Biochemist: The target is a DUF1652 domain-containing protein from Pseudomonas, possibly just one domain of it. The site is a mostly helical surface with both charged and hydrophobic side chains.

The target sequence: MFSKTDIQRVLETAFLPSKCECVVALDETFSVKLLHPESGDIQLYVKGLSLSEVESSRSIARLVLSLREQRDLMGLMDLSMRRSA

The starting antibody Fv: VH: DVQLQESGPSLVKPSQTLSLTCSVTGDSLTSNEYSWIRKFPGNRLEYMGYVDGKGETFYNPSLKSRISITRDTSKNQYYLDLNSVTTEDTATYYCANDLDGYWGQGTLVTVSA VL: DIVLTQSPATLSVTPGNSVSLSCRASQSVDVFLHWYQQKSHESPRLLIKFANFLASGIPSRFSGSGSGTDFTLSINSVETEDFGMYFCQQDFQDNSTFGGGTKLEIK

In silico complex, binder last:
Amino acid sequence: MFSKTDIQRVLETAFLPSKCECVVALDETFSVKLLHPESGDIQLYVKGLSLSEVESSRSIARLVLSLREQRDLMGLMDLSMRRSA
Amino acid sequence: DVQLQESGPSLVKPSQTLSLTCSVTGDSLTSNEYSWIRKFPGNRLEYMGYVDGKGETFYNPSLKSRISITRDTSKNQYYLDLNSVTTEDTATYYCANDLDGYWGQGTLVTVSA
Amino acid sequence: DIVLTQSPATLSVTPGNSVSLSCRASQSVDVFLHWYQQKSHESPRLLIKFANFLASGIPSRFSGSGSGTDFTLSINSVETEDFGMYFCQQDFQDNSTFGGGTKLEIK
Repeated sequence: MFSKTDIQRVLETAFLPSKCECVVALDETFSVKLLHPESGDIQLYVKGLSLSEVESSRSIARLVLSLREQRDLMGLMDLSMRRSA
Repeated sequence: DVQLQESGPSLVKPSQTLSLTCSVTGDSLTSNEYSWIRKFPGNRLEYMGYVDGKGETFYNPSLKSRISITRDTSKNQYYLDLNSVTTEDTATYYCANDLDGYWGQGTLVTVSA
Repeated sequence: DIVLTQSPATLSVTPGNSVSLSCRASQSVDVFLHWYQQKSHESPRLLIKFANFLASGIPSRFSGSGSGTDFTLSINSVETEDFGMYFCQQDFQDNSTFGGGTKLEIK
């Protein structure tokens, strides 16, 4: 059976060199945190993901693509905020 | 342990519908994505489609108007219907759990007059 | 469709030697590339999932590497039970595809 640890390994491989932390919440959702490998800065933190996101290789692929899009948007937002500070 | 078993006719006439059943034990159809794959003479594999845990389906575009995948969650079985078969549909048909990579034993279906 | 090209088509090897099998994708499949072994009259057996995850019960002499478009299955010190067909599969997209296979045979 595919476990929480297996999901974390897949995400870490897909997002190298970033580190990935995956936590299952009591409400049967999980969270994903992507961290910069050197600084430890949070690149992305998404909560409330349904376990249906990991029921197949294809659903994991869609999750990876979605997380990349969100990380890229967060990067653009961070640059915008630095300019306005 | 997850086990998958294909069943159905081994001989189908051209223009008829090929109908197969996959019986699954050790896992629920609502917890995983399940597929049909076929292997032609000459060792070429073709992905046919899936039904996911919610009951939603995907079909290979090359088969789109001829294929249907359905399920009965109370029996933990899912089904393949392939309409209007020709001799080119002769193959060994497999059901499979996608994520864990478990396949059934396969069933040879010959399409012949 | 994403085309997977496996090479070589046939690989002859003396037991005890090591081999590498290639799978190349026509476009990136990220890490969503899997390896199966199929012996005569048997169902496919998952060897490697997600490019480099060794499947349960598979001997450690099998390993996988690669990402994107170029993938390798390695067998260190081939044993007689390893002869057969090897297929790669991608499921990065809904329409999964398979490679044409590599036949591993005794030299």

Structural biologist: The structures and binding effects we discuss are computed, not observed. Numbering runs sequentially along each chain rather than by an antibody scheme. Binder residues carry VH or VL; all others are the target's. Each trial modifies the best design so far, called the reference.

Biochemist: Summarise what VL Ser96→Lys does to binding.

Structural biologist: Reduced binding is predicted. Both side chains only graze Arg58, but that arginine loses VH Tyr47 and its salt bridge to VH Asp98, pairing with VL Asp94 instead. A nearby positive charge may unsettle it. The starting design remains the reference.

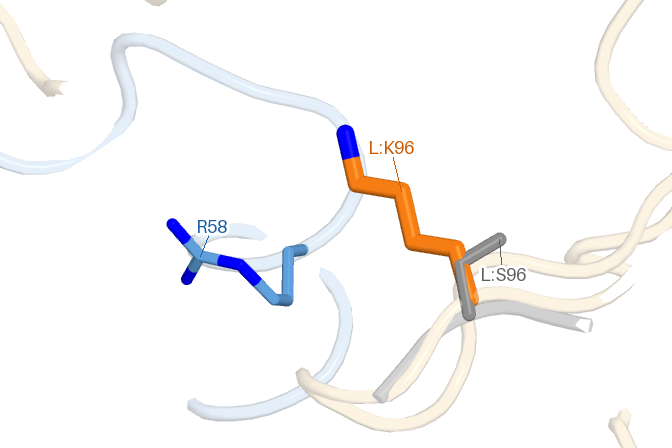
VL Ser96→Lys beside Arg58, with the old side chain gray, the new one orange and the target blue. These views use one predicted model apiece and draw its polar contacts as dashes; the text follows the consensus of the predictions, so the two can differ.

Biochemist: How do VL Phe32→Glu and VL Lys49→Asn look?

Structural biologist: Very poor; predicted binding deteriorates sharply, and both are dropped. VL Phe32 lies against Ser57, Ile60, Ala61 and Val64, while VL Lys49 hardly reaches Ser57. The variant cannot be placed reliably, so a penalty for putting charge on that largely hydrophobic patch is only an inference.

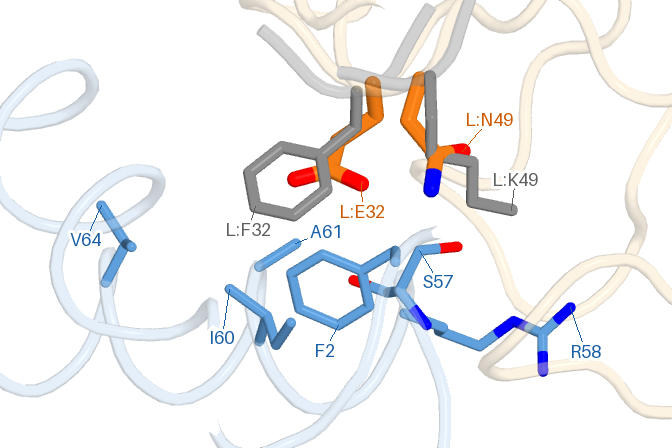
VL Phe32→Glu and VL Lys49→Asn, with target Ser57, Ile60, Ala61 and Val64.

Biochemist: Is binding lower or higher after VH Glu33→Phe and VL Asp30→Glu?

Structural biologist: Lower, by prediction, so the reference stands. VH Phe33 rests against Ser56 and Arg58 but lacks glutamate's hydrogen bond to the first and salt bridge to the second. VL Glu30 preserves the salt bridge to Arg68. The lost polar bonds may matter, but neither replacement is isolated here.

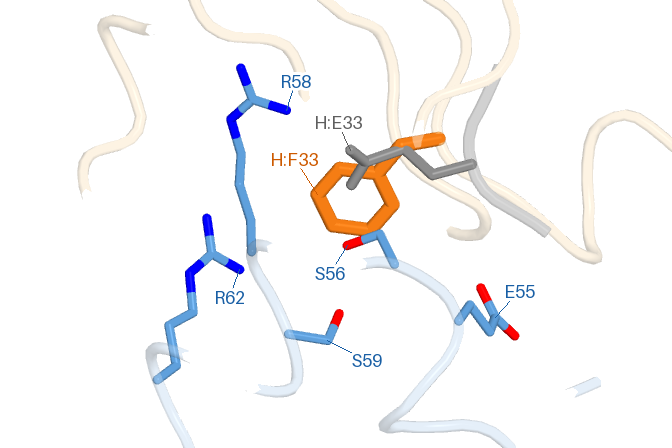
VH Glu33→Phe, with target Glu55, Ser56 and Arg58.

Biochemist: Classify VL Lys49→Gln with VL Phe92→Trp: affinity-enhancing, affinity-reducing or neutral?

Structural biologist: Neutral in the model, and not carried forward. VL position 49 stays marginal, brushing Phe2 instead of Ser57. VL Trp92 covers Ala61 and Leu65 as phenylalanine does, so the larger ring apparently adds little.

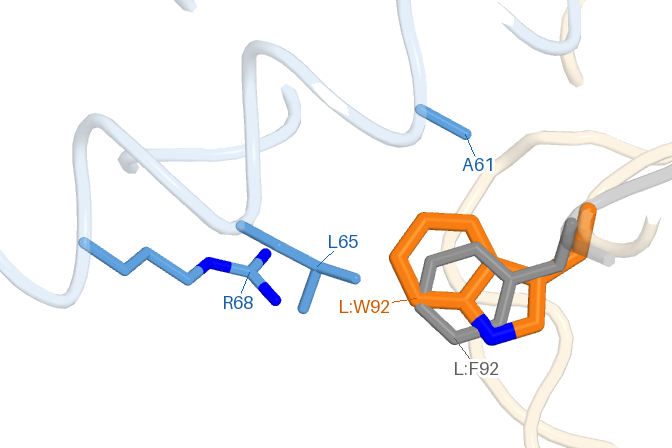
VL Phe92→Trp, with target Ala61, Leu65 and Arg68.

Biochemist: True or false: VL Phe32→Trp, VL Phe50→Leu and VL Phe92→Leu together weaken binding.

Structural biologist: True, as predicted here, and none is kept. VL Trp32 retains its packing and adds hydrogen bonding to Ser57. However, VL Leu50 keeps Phe2 while losing Val10 and Ser57, and VL Leu92 loses Leu65 and scarcely reaches Ala61. Leucine may be too small to replace these rings.

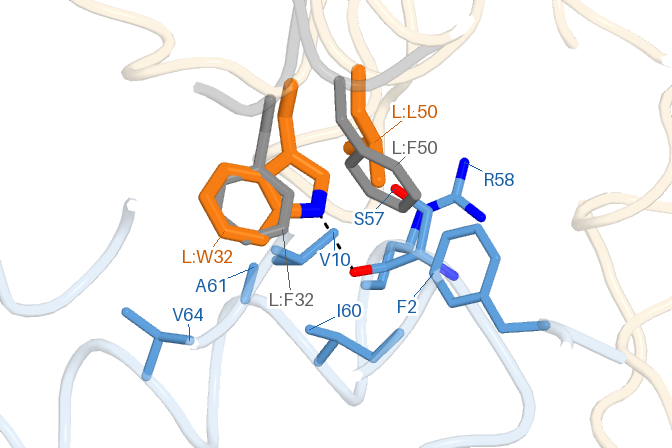
VL Phe32→Trp and VL Phe50→Leu, with target Phe2, Val10, Ser57 and Ile60.

Biochemist: True or false: VL Phe50→Leu with VL Asp91→Glu changes binding very little.

Structural biologist: False; modelled binding deteriorates, and the reference holds. VL Glu91 keeps the hydrogen bond to Ser57 and gains a salt bridge to Arg58, but VL Leu50 now reaches only Val10. Again leucine covers less surface, which may outweigh the new charge pair.

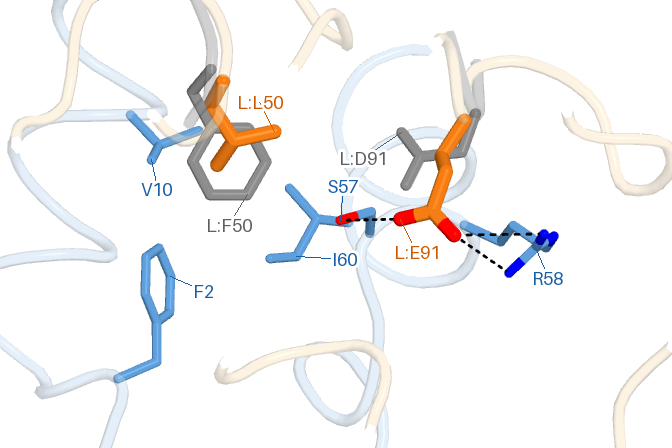
VL Phe50→Leu and VL Asp91→Glu, with target Phe2, Val10, Ser57 and Arg58.

Biochemist: Summarise the consequence of VH Asp52→Asn with VL Asp91→Gly.

Structural biologist: Enhanced binding is predicted, and this becomes the reference. VH Asn52 removes a negative charge near Glu55. VL Gly91 trades aspartate's side-chain contacts for backbone hydrogen bonds to Ser57 and the Arg58 main chain. Either relieved repulsion or a closer backbone fit could explain the gain.

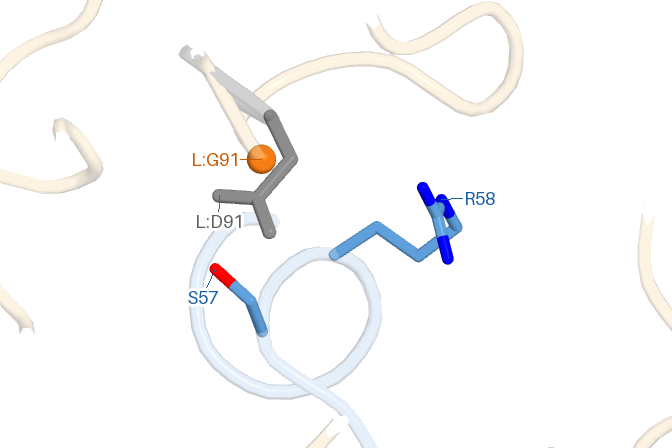
VL Asp91→Gly, with target Ser57 and Arg58.

Biochemist: How do VH Asp98→Ser, VL Asp30→Trp and VL Phe53→Asp look?

Structural biologist: Poor; computed binding deteriorates, so all are discarded. VH Ser98 gives up aspartate's contacts, including the Arg58 salt bridge. VL Trp30 exchanges the Arg68 salt bridge for packing on Ala14, Val64, Leu65 and Arg68. VL Asp53 pairs with Arg9 but loses the ring's packing on Arg9 and Val10. The new contacts apparently fail to repay the losses.

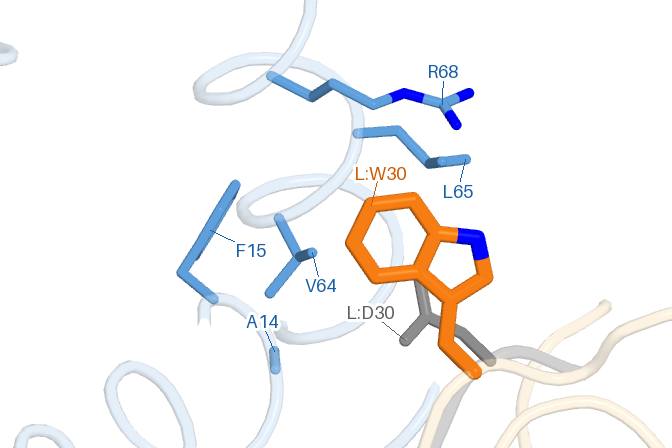
VL Asp30→Trp, with target Ala14, Val64, Leu65 and Arg68.

Biochemist: Is binding lower or higher after VH Gly53→Ser, VH Asp100→Asn and VL Val31→Ile?

Structural biologist: Higher in the prediction, and all three enter the reference. VH Ser53 adds a side-chain hydrogen bond to Glu55 alongside its backbone bond. VH Asn100 keeps Met1 and the bond to Phe2's backbone, and now also packs against Phe2. VL Ile31 reaches Thr13 as well as Ala14. Each extends an existing contact, though none can be credited separately.

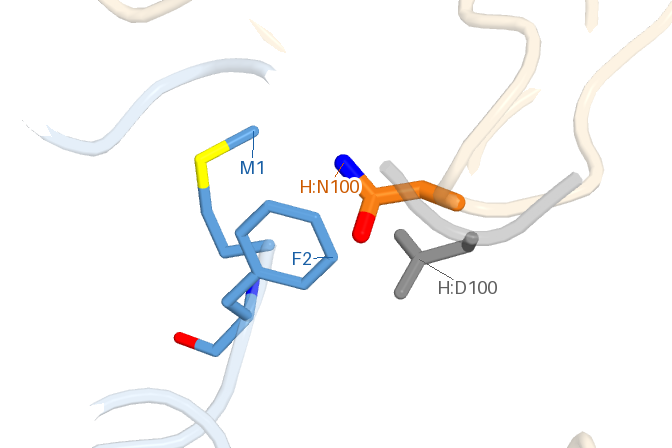
VH Asp100→Asn, with target Met1 and Phe2.

Biochemist: How would you classify VH Glu33→Phe with VL Asn52→Gln?

Structural biologist: Neutral for predicted affinity, so neither stays. VH Phe33 still lies against Glu55 and Ser56 but loses the hydrogen bonds and the Arg58 salt bridge. VL position 52 skims Thr13 instead of Arg9. VH Glu33 thus seems dispensable here, and the contacts don't explain why the earlier phenylalanine variant fares worse.

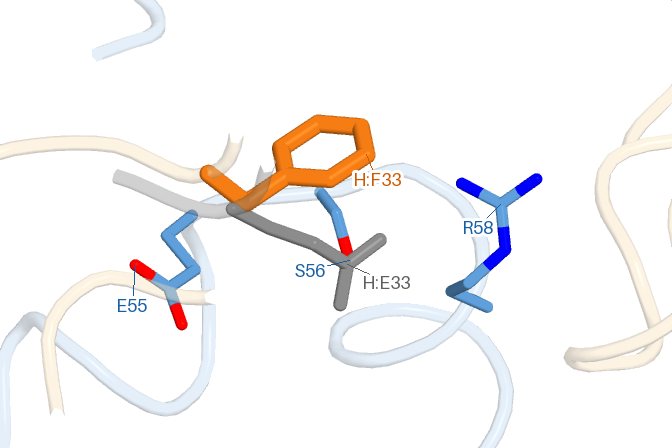
VH Glu33→Phe, with target Glu55, Ser56 and Arg58.

Biochemist: True or false: VH Asn100→Met, VL Phe53→Asn and VL Gly91→Ser make a weaker binder.

Structural biologist: True, it is expected to be weaker, and the reference is unchanged. VH Met100 keeps its packing but loses the hydrogen bond to Phe2's backbone. VL Asn53 hydrogen-bonds to Arg9 instead of covering Arg9 and Val10. VL Ser91 preserves glycine's backbone bonds, so the other replacements look likelier causes.

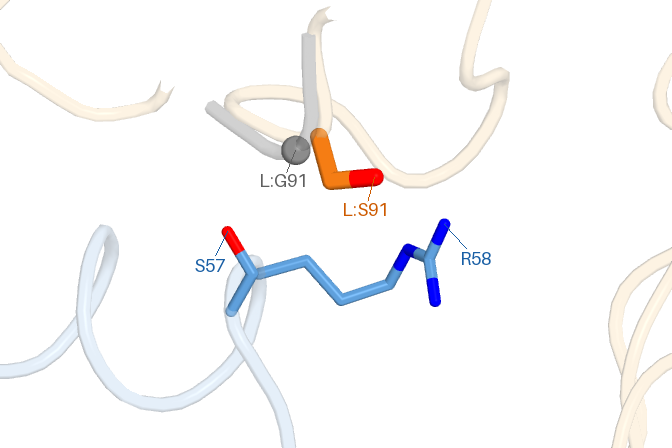
VL Gly91→Ser, with target Ser57 and Arg58.

Biochemist: True or false: VL Asp30→Glu alone changes binding very little.

Structural biologist: False; predicted binding improves, giving a new reference. Either acid pairs with Arg68, but glutamate's reach may allow better geometry. Elsewhere, VH Leu99 shifts from Ser57 to Glu55 and VH Tyr102 meets Met1, so the cause is uncertain. The result suggests this replacement is not what hurts its earlier pairing with VH Phe33.

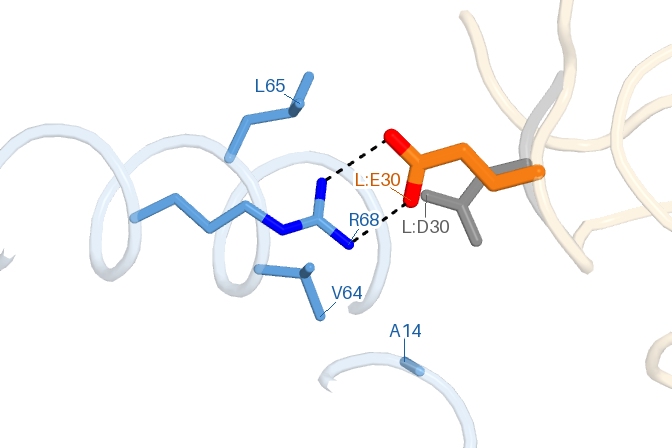
VL Asp30→Glu, with target Ala14, Val64, Leu65 and Arg68.

Biochemist: Summarise the effect of VH Asp27→Tyr, VH Ser53→Thr and VL Glu30→Lys.

Structural biologist: Reduced binding in the model; none is retained. VH Tyr27 gains packing on Met1, and VH Thr53 keeps its hydrogen bonds to Glu55 while packing against it. VL Lys30, however, replaces the Arg68 salt bridge with neighbouring positive charges, the most plausible cost.

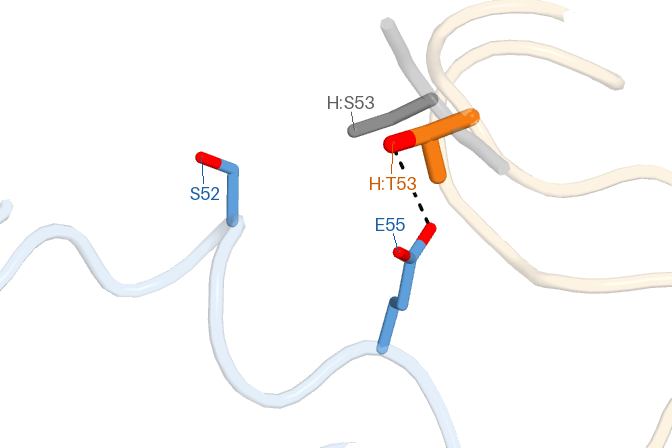
VH Ser53→Thr, with target Ser52 and Glu55.

Biochemist: How does VH Asn52→Asp look?

Structural biologist: Unremarkable, with predicted binding about the same, so asparagine stays. Both residues now sit at the edge of contact with Glu55. Since restoring the charge costs little, VL Gly91 probably accounts for their earlier joint gain, although the surrounding design has changed.

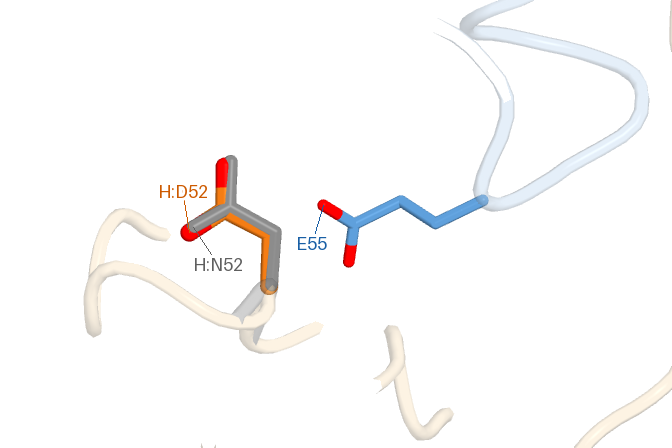
VH Asn52→Asp, with target Glu55.

Biochemist: Is binding lower or higher after VH Glu33→Arg, VH Ser53→Arg and VL Phe50→Ile?

Structural biologist: Far lower, by prediction, and all are rejected. No dependable complex emerges, so the new contacts are unknown. VH Arg33 might repel glutamate's partner Arg58, VH Arg53 might crowd the spot where serine bonds to Glu55, and VL Ile50 removes a ring spanning Phe2, Val10, Ser57 and Ile60.

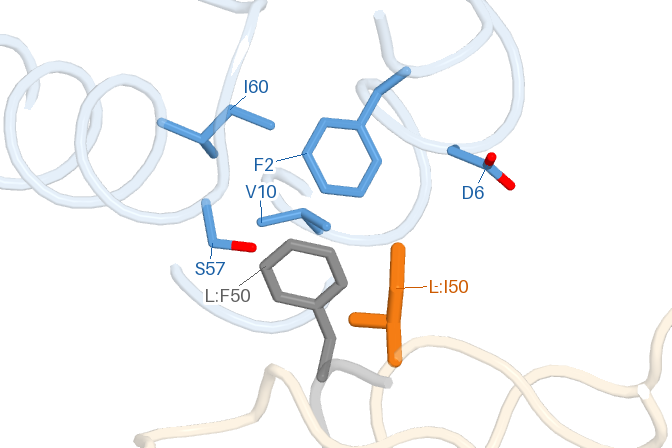
VL Phe50→Ile, with target Phe2, Val10, Ser57 and Ile60.

Biochemist: Classify VL Phe32→Arg with VL Phe53→Trp.

Structural biologist: Strongly affinity-reducing in the model, so the reference stays. VL Arg32 keeps Ala61 but loses Ile60, and neighbouring VL Ile31 loses Ala14. VL Trp53 retains Arg9 and Val10 and adds Asp6. Charge on the hydrophobic patch is the likelier problem, echoing VL Glu32, though neither is tested alone.

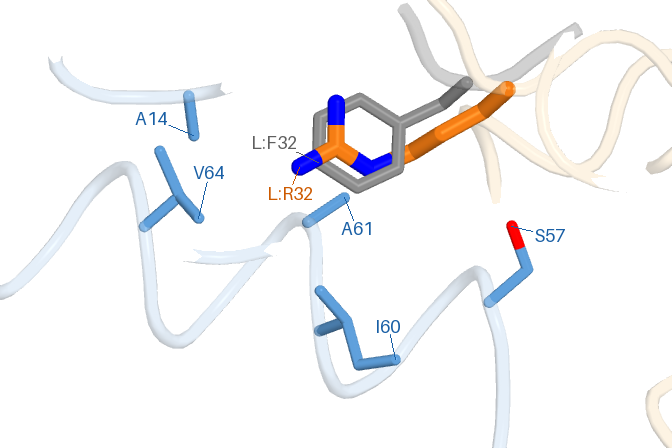
VL Phe32→Arg, with target Ala14, Ile60, Ala61 and Val64.

Biochemist: True or false: VH Asn32→His with VL Gln93→Thr weakens binding.

Structural biologist: False; computed binding barely shifts, and neither is adopted. VH His32 turns a glancing contact with Met1 into packing, while VH Asn100 loses its packing on Phe2, perhaps cancelling any benefit. VL position 93 hardly engages Arg58 either way.

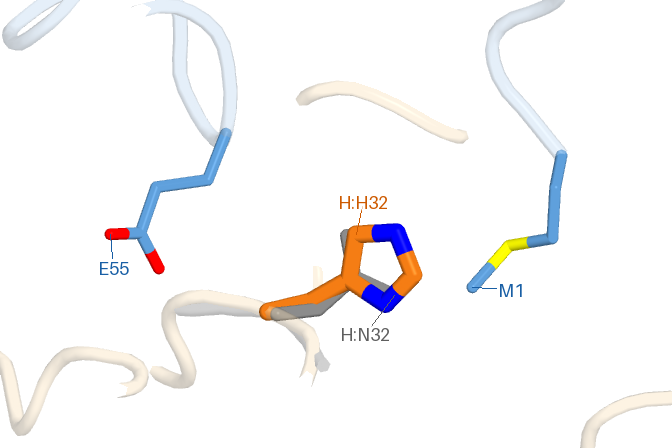
VH Asn32→His, with target Met1 and Glu55.

Biochemist: Which design is best overall?

Structural biologist: The reference carrying VH Asp52→Asn, VH Gly53→Ser, VH Asp100→Asn, VL Asp30→Glu, VL Val31→Ile and VL Asp91→Gly. It is predicted to bind far better than the start, with a confidently modelled interface.

Its sequence: VH: DVQLQESGPSLVKPSQTLSLTCSVTGDSLTSNEYSWIRKFPGNRLEYMGYVNSKGETFYNPSLKSRISITRDTSKNQYYLDLNSVTTEDTATYYCANDLNGYWGQGTLVTVSA VL: DIVLTQSPATLSVTPGNSVSLSCRASQSVEIFLHWYQQKSHESPRLLIKFANFLASGIPSRFSGSGSGTDFTLSINSVETEDFGMYFCQQGFQDNSTFGGGTKLEIK

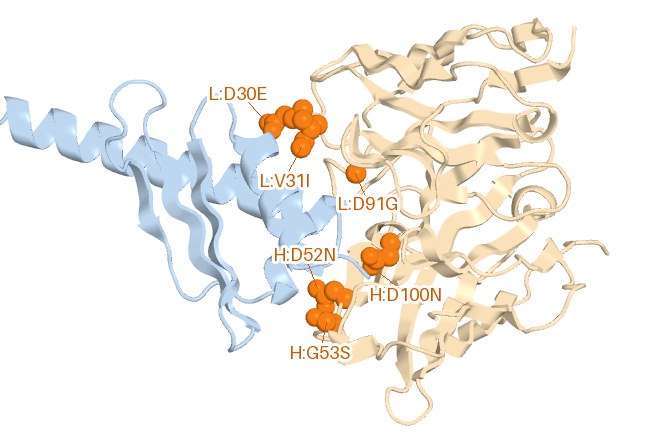
The whole final complex, with the target pale blue, the binder pale orange and side chains that differ from the start as orange spheres.

Biochemist: What does this target want from a binder?

Structural biologist: The predictions favor a close polar fit around Glu55 to Arg58. VH Asp98, VH Tyr47 and VH Tyr50 hold Arg58, joined by VH Glu33, which is replaceable in at least one setting. A small residue at VL 91 offers backbone bonds to Ser57 and Arg58, and a small hydroxyl side chain at VH 53 meets Glu55. At the edges, they favor an acid at VL 30 facing Arg68, preferably glutamate, and a hydrogen-bonding residue at VH 100 for Phe2's backbone.

They also favor aromatic rings at VL 32, VL 50, VL 53 and VL 92 over Phe2, Val10, Ile60, Ala61 and Leu65, with VL Ile31 against Thr13 and Ala14. They argue against charge at VL 32, smaller side chains in place of those rings, and positive residues near Arg58 or Arg68, although most of that evidence comes from combined replacements.